The target was an endonuclease.

Target sequence: MTVVRKKFNRALYEAYDTPARDALVGYLETKGHIIVNNEENFNVDVVSQKGGYTYFNEVEVKTAWKGDWPTHWTEIRIPQRKQRLLDKHVDDGKSVLNFYIFRPDFKQAWRIKDTLLTQESLKEAKGRYIQKGEKFFHIPFTQAELIKV

Starting minibinder sequence: SEREREDAADMAEGLRTERQKIRVDIEYLAVLDRRNASGSGAERAALERRLKALSRRLDSLKKQFRETEERFEARAAQ

Computed backbone of the complex, before any changes:
């Protein structure tokens, strides 16, 4: 992926960001979370609280995910650059970091606990919007939780 | 400048195209879910035809986005 192509694609992410956050907020509220003020320095999409824990929730949208998750897509990929969130939101006994990968209609998502993003899962990946040498955490989908929104 | 106006126009077109894709994706997935839940052979066949039409529209929107992106990239390389 070129630097120019990345800049052009910023508008893409903005088109998906709001509906994905709104869908997650609705889901978390049905699970008893209270949505709390998000500070810019947390670098996540939604912050919530439940049971004495603060939840830091990052959203992405998988635009190629059409229908049920295909069984031959054995792994979910999360970019290595999300390491910043892992480093920022270290386990303090009261914080939880989760990643949500949405279907493009925002009615289903994979919930992935931060503990699944291990150094052993980092591998290179290829794609039109993937820079050469860029690595991703590869998480077997059987370790993620499928949620319905 | 003329370059800046062309860049802004391409960004606006790209965003408009992606918003259209989101709306078509929403319909596509709603139709797919309905087809998968249907026990009627006639209803399933009709929904499959609709899915093919929506898939063709998604392909067209992908091509349109790609053309806009390539114009933007080519101008940036000048």
């Amino acid at each position: 992926m070129t630097v120019v192509r990345k800049k052009f694609n910023r508008a893409l992410y903005e088109a998906y960001d709001t509906p994905a956050r709104d869908a997650l907020v609705g889901y978390l509220e049905t699970k008893g979370h209270i949505i709390v003020n998000n500070e810019e320095n947390f670098n996540v999409d939604v912050v919530s609280q439940k049971g004495g824990y603060t939840y830091f929730n990052e959203v992405e949208v998988k635009t190629a995910w059409k229908g049920d998750w295909p069984t031959h897509w054995t792994e979910i990929r999360i970019p290595q650059r999300k390491q910043r969130l892992l480093d920022k939101h270290v386990d303090d006994g009261k914080s939880v970091l989760n990643f949500y990968i949405f279907r493009p209609d925002f009615k289903q998502a994979w919930r992935i606990k931060d503990t699944l993003l291990t150094q052993e899962s980092l591998k290179e990946a290829k794609g039109r919007y993937i820079q050469k040498g860029e690595k991703f955490f590869h998480i077997p989908f059987t370790q993620a939780e499928l949620i319905k929104v | 400048s003329e370059r800046e106006r062309e860049d802004a126009a391409d960004m606006a077109e790209g965003l408009r195209t992606e918003r259209q894709k989101i709306r078509v994706d929403i319909e596509y997935l709603a139709v797919l879910d309905r087809r998968n839940a249907s026990g009627s052979g006639a209803e399933r066949a009709a929904l499959e035809r609709r899915l093919k039409a929506l898939s063709r529209r998604l392909d067209s929107l992908k091509k349109q986005f790609r053309e806009t992106e390539e114009r933007f990239e080519a101008r940036a390389a000048q």

Every structure and binding outcome described here was predicted from a model of the interface, not measured.

The first mutant combined D25P in binder helix 1 with R66K in helix 2. D25 had formed a salt bridge with target K66 and touched P104, while R66 lay against the like-charged target R128. The predicted verdict was destabilizing for binding, and the starting design was kept. No reliable pose emerged, probably because proline disrupted the helix and removed the bridge, although neither edit was isolated.

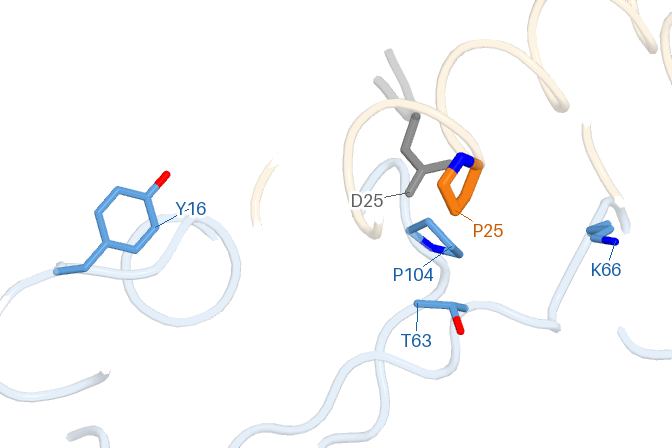
D25P near target K66 and P104, with the old side chain gray, the new one orange and target residues blue. The close-ups each come from a single predicted structure, whose polar contacts are dashed; a bond that most other predictions lack is treated as absent in the text.

F65Y and F72P changed two helix 2 rings, F65 on target F8 and L12, and F72 on target V4 and F8. With these edits made, the starting design remained the better predicted binder. The mutant could not be placed with confidence. Proline plausibly cost both aromatic packing and helical stability.

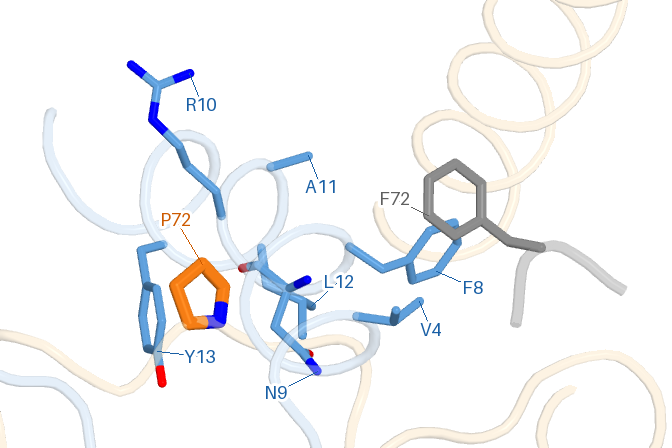
F72P laid onto the earlier pose, near target V4, F8 and L12.

E73V replaced a helix 2 glutamate that touched target V4 and formed a salt bridge with target R5. The change seemed to help predicted binding, and the mutant became the best design so far. V73 rested against target R5, suggesting that nonpolar contact suited this position better than a charge pair.

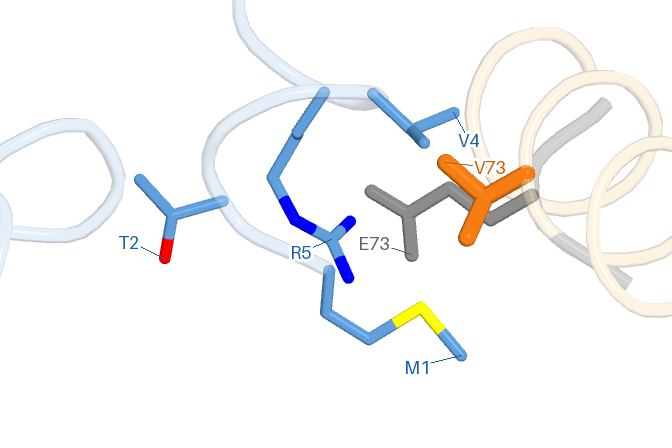
E73V beside target M1, V4 and R5.

F65I and R66Q altered neighbors in helix 2, where F65 touched target F8 and R66 sat near target R128. Under these edits, predicted affinity moved sharply upward, and both were carried forward. I65 only grazed target F8 and L12, and Q66 had no consistent partner. Helix 1 contacts also shifted, with binder E18 gaining a hydrogen bond to target Y16. Relief of charge repulsion may have contributed, as may the smaller side chain at 65.

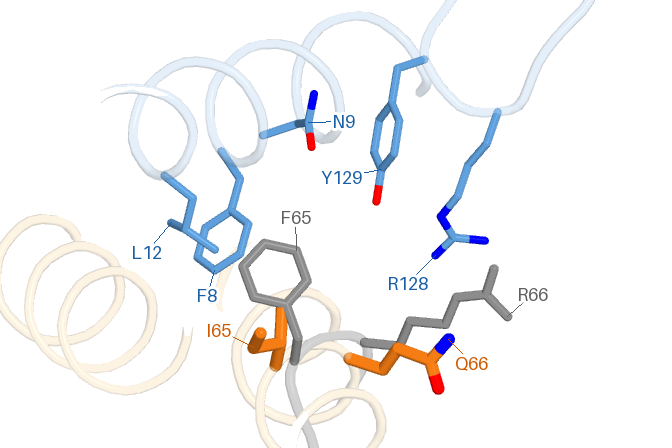
F65I and R66Q near target F8, L12 and R128.

E70I removed a helix 2 glutamate that formed salt bridges with target R5 and R128. The edit was predicted to be strongly destabilizing for binding. No dependable pose was found, probably because isoleucine could not balance the two positive charges.

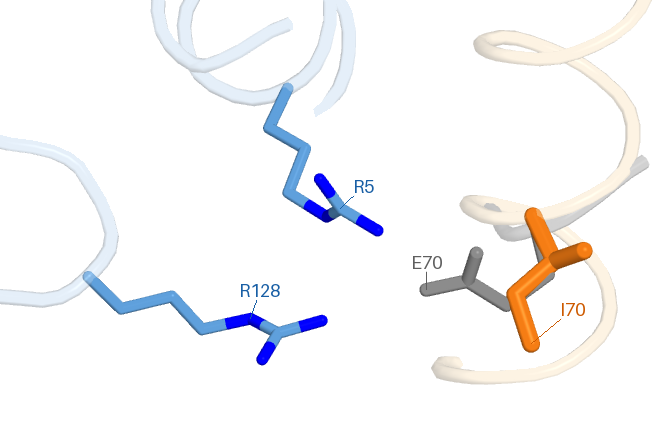
E70I laid onto the earlier pose, beside target R5 and R128.

I22F enlarged a helix 1 residue nestled against target A15, Y16 and F106. With this edit, the mutant fell behind the best design so far in predicted binding. F22 kept target Y16 and F106 but traded A15 for P19, suggesting that the ring fitted this patch less well than isoleucine.

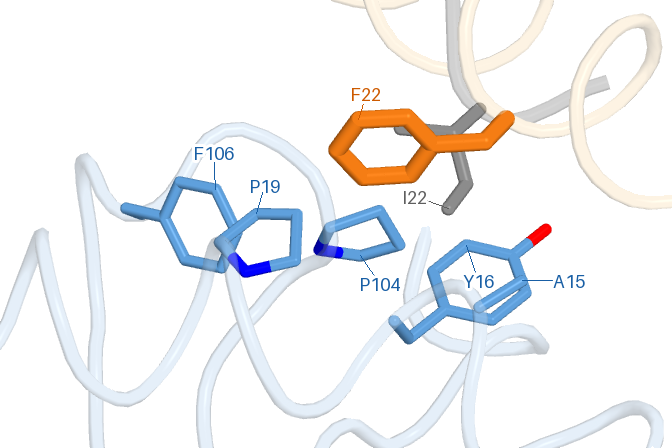
I22F among target A15, Y16, P19 and F106.

I26N put a polar amide where helix 1 leaned on target D105. In the model, the change seemed to hurt binding. N26 made no lasting contact, and the binder adopted a different pose, so the isoleucine may have helped hold the helix in position.

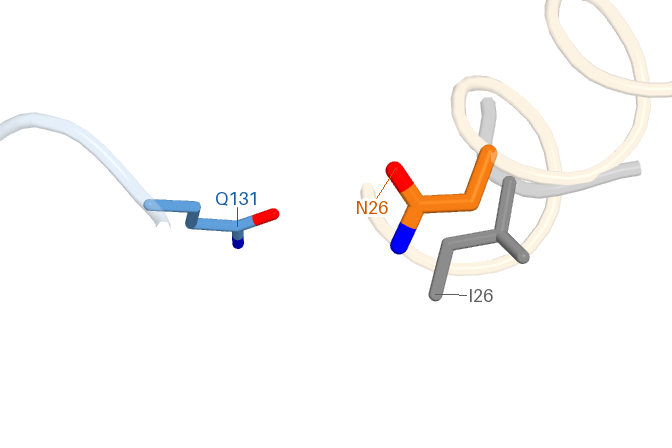
I26N near target Q131, with the old binder laid onto the new pose.

G14P replaced a helix 1 glycine that lightly brushed target F8 and L12. Under G14P, computed affinity dropped steeply, and the binder's placement became uncertain. With so little contact to lose, the likely cause was proline breaking the backbone hydrogen bonding of the helix.

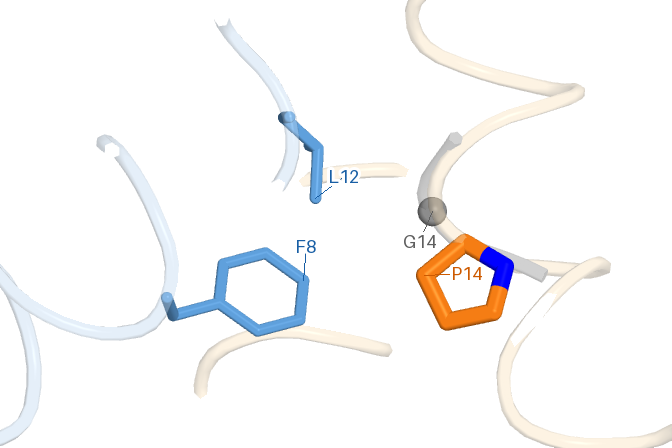
G14P laid onto the earlier pose, near target F8 and L12.

L29F changed a helix 1 leucine lying against target K66, R103 and D105. The computed verdict was stabilizing for binding, and the edit was retained. F29 touched target W65, R103, P104 and D105, its broad ring apparently spanning the two loops well. Binder K21 and Y28 gained hydrogen bonds to the backbone of target T63 and G67, respectively, while binder D25 lost its bridge to target K66.

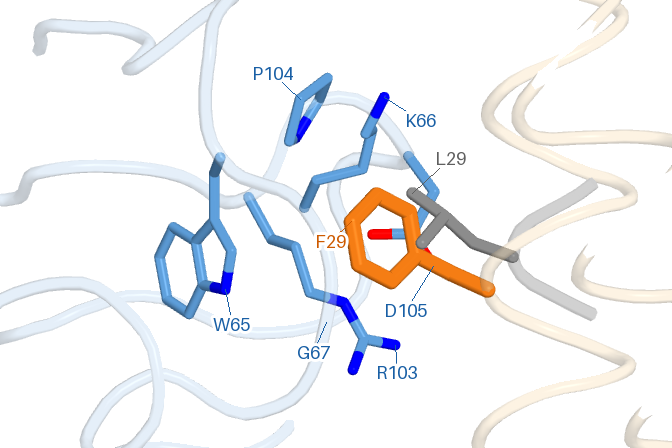
L29F among target W65, K66, R103, P104 and D105.

M11F and L15M altered helix 1, where M11 touched target K7, F8 and A11, and L15 touched target L12 and A15. With both in place, the best design so far was only matched in predicted binding and was kept. F11 lost target K7, while M15 preserved the leucine's partners, so the new side chains appeared to add little.

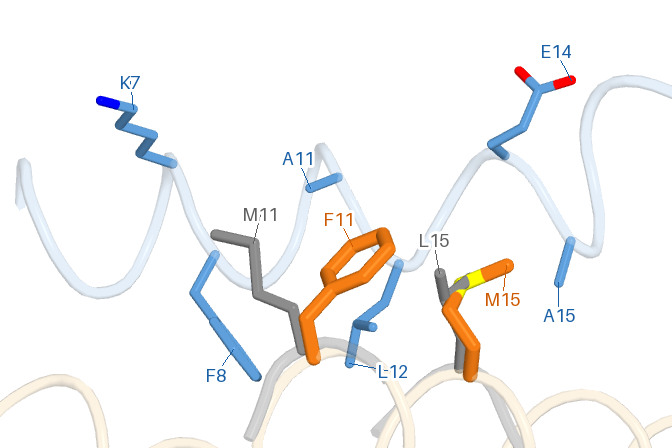
M11F and L15M facing target K7, F8, A11, L12 and A15.

Y28W in helix 1 was paired with L58Y in helix 2. Y28 had lain against target K66 and G67, hydrogen bonding to the latter's backbone, whereas L58 had no regular partner. The pair seemed to hurt predicted binding badly. Both new rings merely skimmed the loop, the hydrogen bonds from binder positions 21 and 28 vanished, and binder F29 lost target W65. The added bulk may have unseated this region.

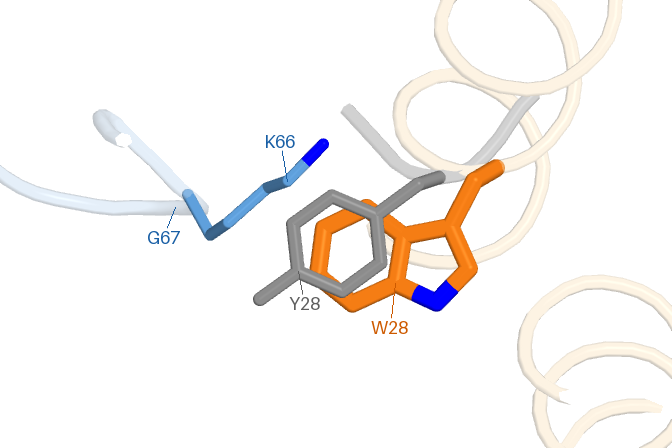
Y28W beside target K66 and G67.

I65M replaced the helix 2 isoleucine that grazed target F8 and L12. Under I65M, predicted affinity hardly moved, and the edit was not kept. M65 just reached target L12, consistent with a marginal role for either side chain.

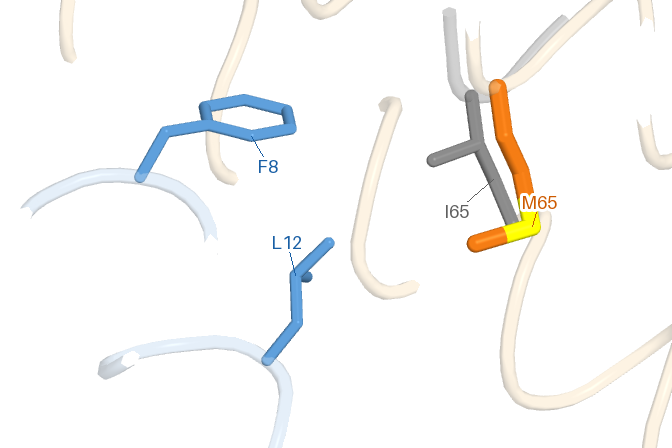
I65M near target F8 and L12.

I22F was next combined with N36R, also in helix 1. I22 had contacted target A15, Y16 and F106, and N36 had hydrogen bonded to target D68. The predicted verdict was strongly destabilizing for binding. F22 lost target A15, and R36 found no stable partner despite its favorable charge. The drop exceeded that for I22F alone, hinting that arginine was too long here, although the parent designs differed.

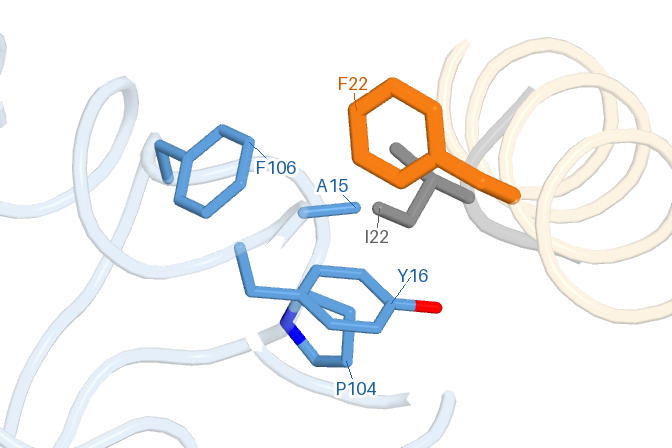
I22F among target A15, Y16, P104 and F106.

Q66I and V73L changed helix 2, where Q66 now touched target R128 and V73 touched target M1, V4 and R5. With these edits, the mutant drew level with the best design so far in modeled binding, without replacing it. I66 still met target R128, and L73 kept target V4 and R5 but lost M1, suggesting some latitude at both positions.

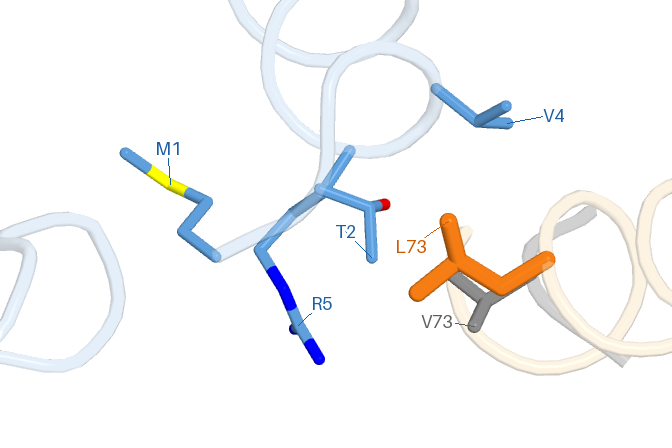
V73L beside target M1, V4 and R5.

L15I reshaped the helix 1 side chain resting on target L12 and A15. The change seemed to do nothing for predicted binding and was set aside. I15 kept only target L12, a loss perhaps offset by new contacts such as binder E18 with target L12.

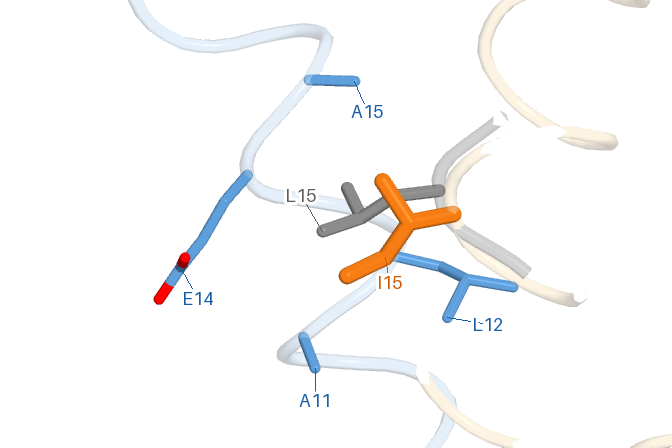
L15I near target A11, L12 and A15.

L15I was then joined by Q66D, editing the leucine on target L12 and A15 and the glutamine on target R128. Under this pair, computed affinity stayed about the same, and neither edit was adopted. I15 again lost target A15, while D66 formed a salt bridge with target R128. That bridge may have added little because binder E69 and E70 already paired with the same arginine.

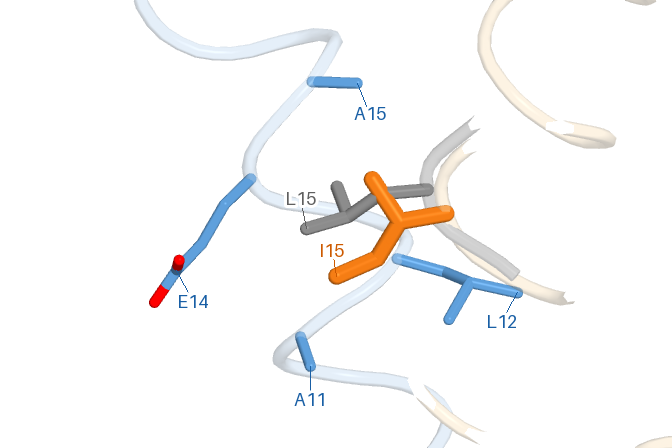
L15I facing target L12, E14 and A15.

F29Q and N36D changed the helix 1 ring touching target W65, R103, P104 and D105, and the asparagine bonded to target D68. Together they were predicted to be highly destabilizing for binding. Q29 hydrogen bonded to the backbone of target G67 but lost W65 and P104, and D36 held no contact. Lost aromatic packing and repulsion from target D68 were both plausible causes.

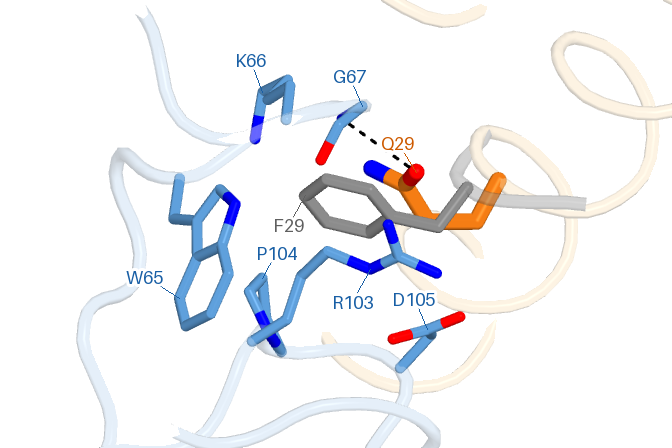
F29Q among target W65, G67, R103, P104 and D105.

L32D placed a charge where a helix 1 leucine covered target G67. With this edit made, the best design so far remained the stronger predicted binder. D32 had no persistent contact, and binder K21 lost its hydrogen bond to target T63. Aspartate was probably too short and polar to cover the loop, and may have been repelled by target D68.

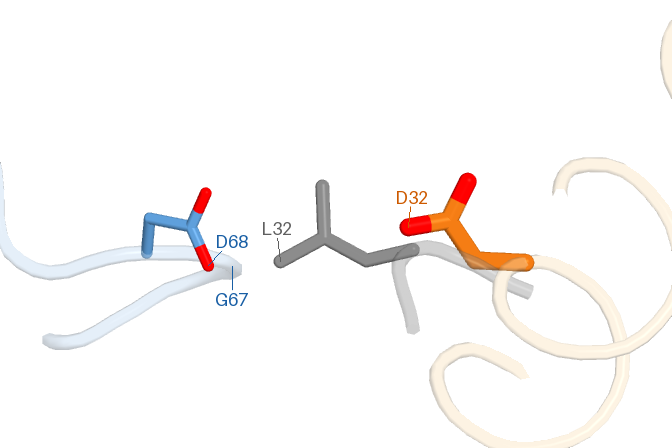
L32D beside target G67 and D68.

The best design overall carried L29F, F65I, R66Q and E73V, and was predicted to bind far better than the starting design.

Final sequence: SEREREDAADMAEGLRTERQKIRVDIEYFAVLDRRNASGSGAERAALERRLKALSRRLDSLKKQIQETEERFVARAAQ

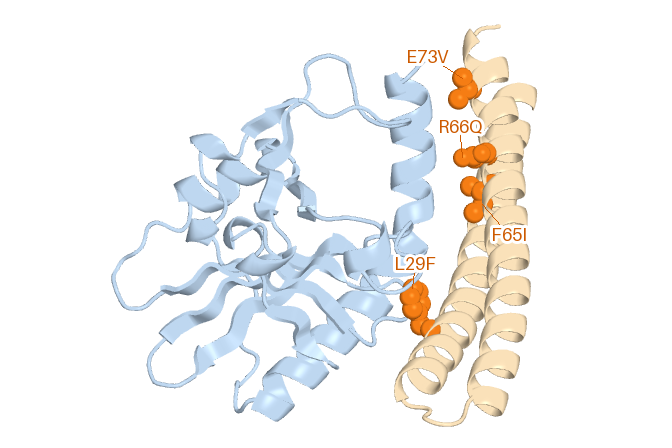
The final complex, with the target pale blue, the binder pale orange and the side chains changed from the start as orange spheres.

In binder helix 1, the predictions favored phenylalanine at 29 between target W65 and the R103 to D105 loop, isoleucine at 22 against target A15, Y16 and F106, and aliphatic side chains at 26 and 32. Paired edits also supported keeping binder Y28 and N36, which hydrogen bonded to target G67 and D68. In helix 2, they favored glutamate at 70, alongside E69, facing target R5 and R128, and valine or leucine at 73. Less directly, they supported phenylalanine at 72 on target V4 and F8, and isoleucine or methionine at 65 together with a neutral or acidic residue at 66. Binder positions 11 and 15 tolerated the hydrophobic swaps tried. The predictions argued against proline within either helix, phenylalanine at 22, small polar residues at 26 or 32, and enlarging 28 and 58 together.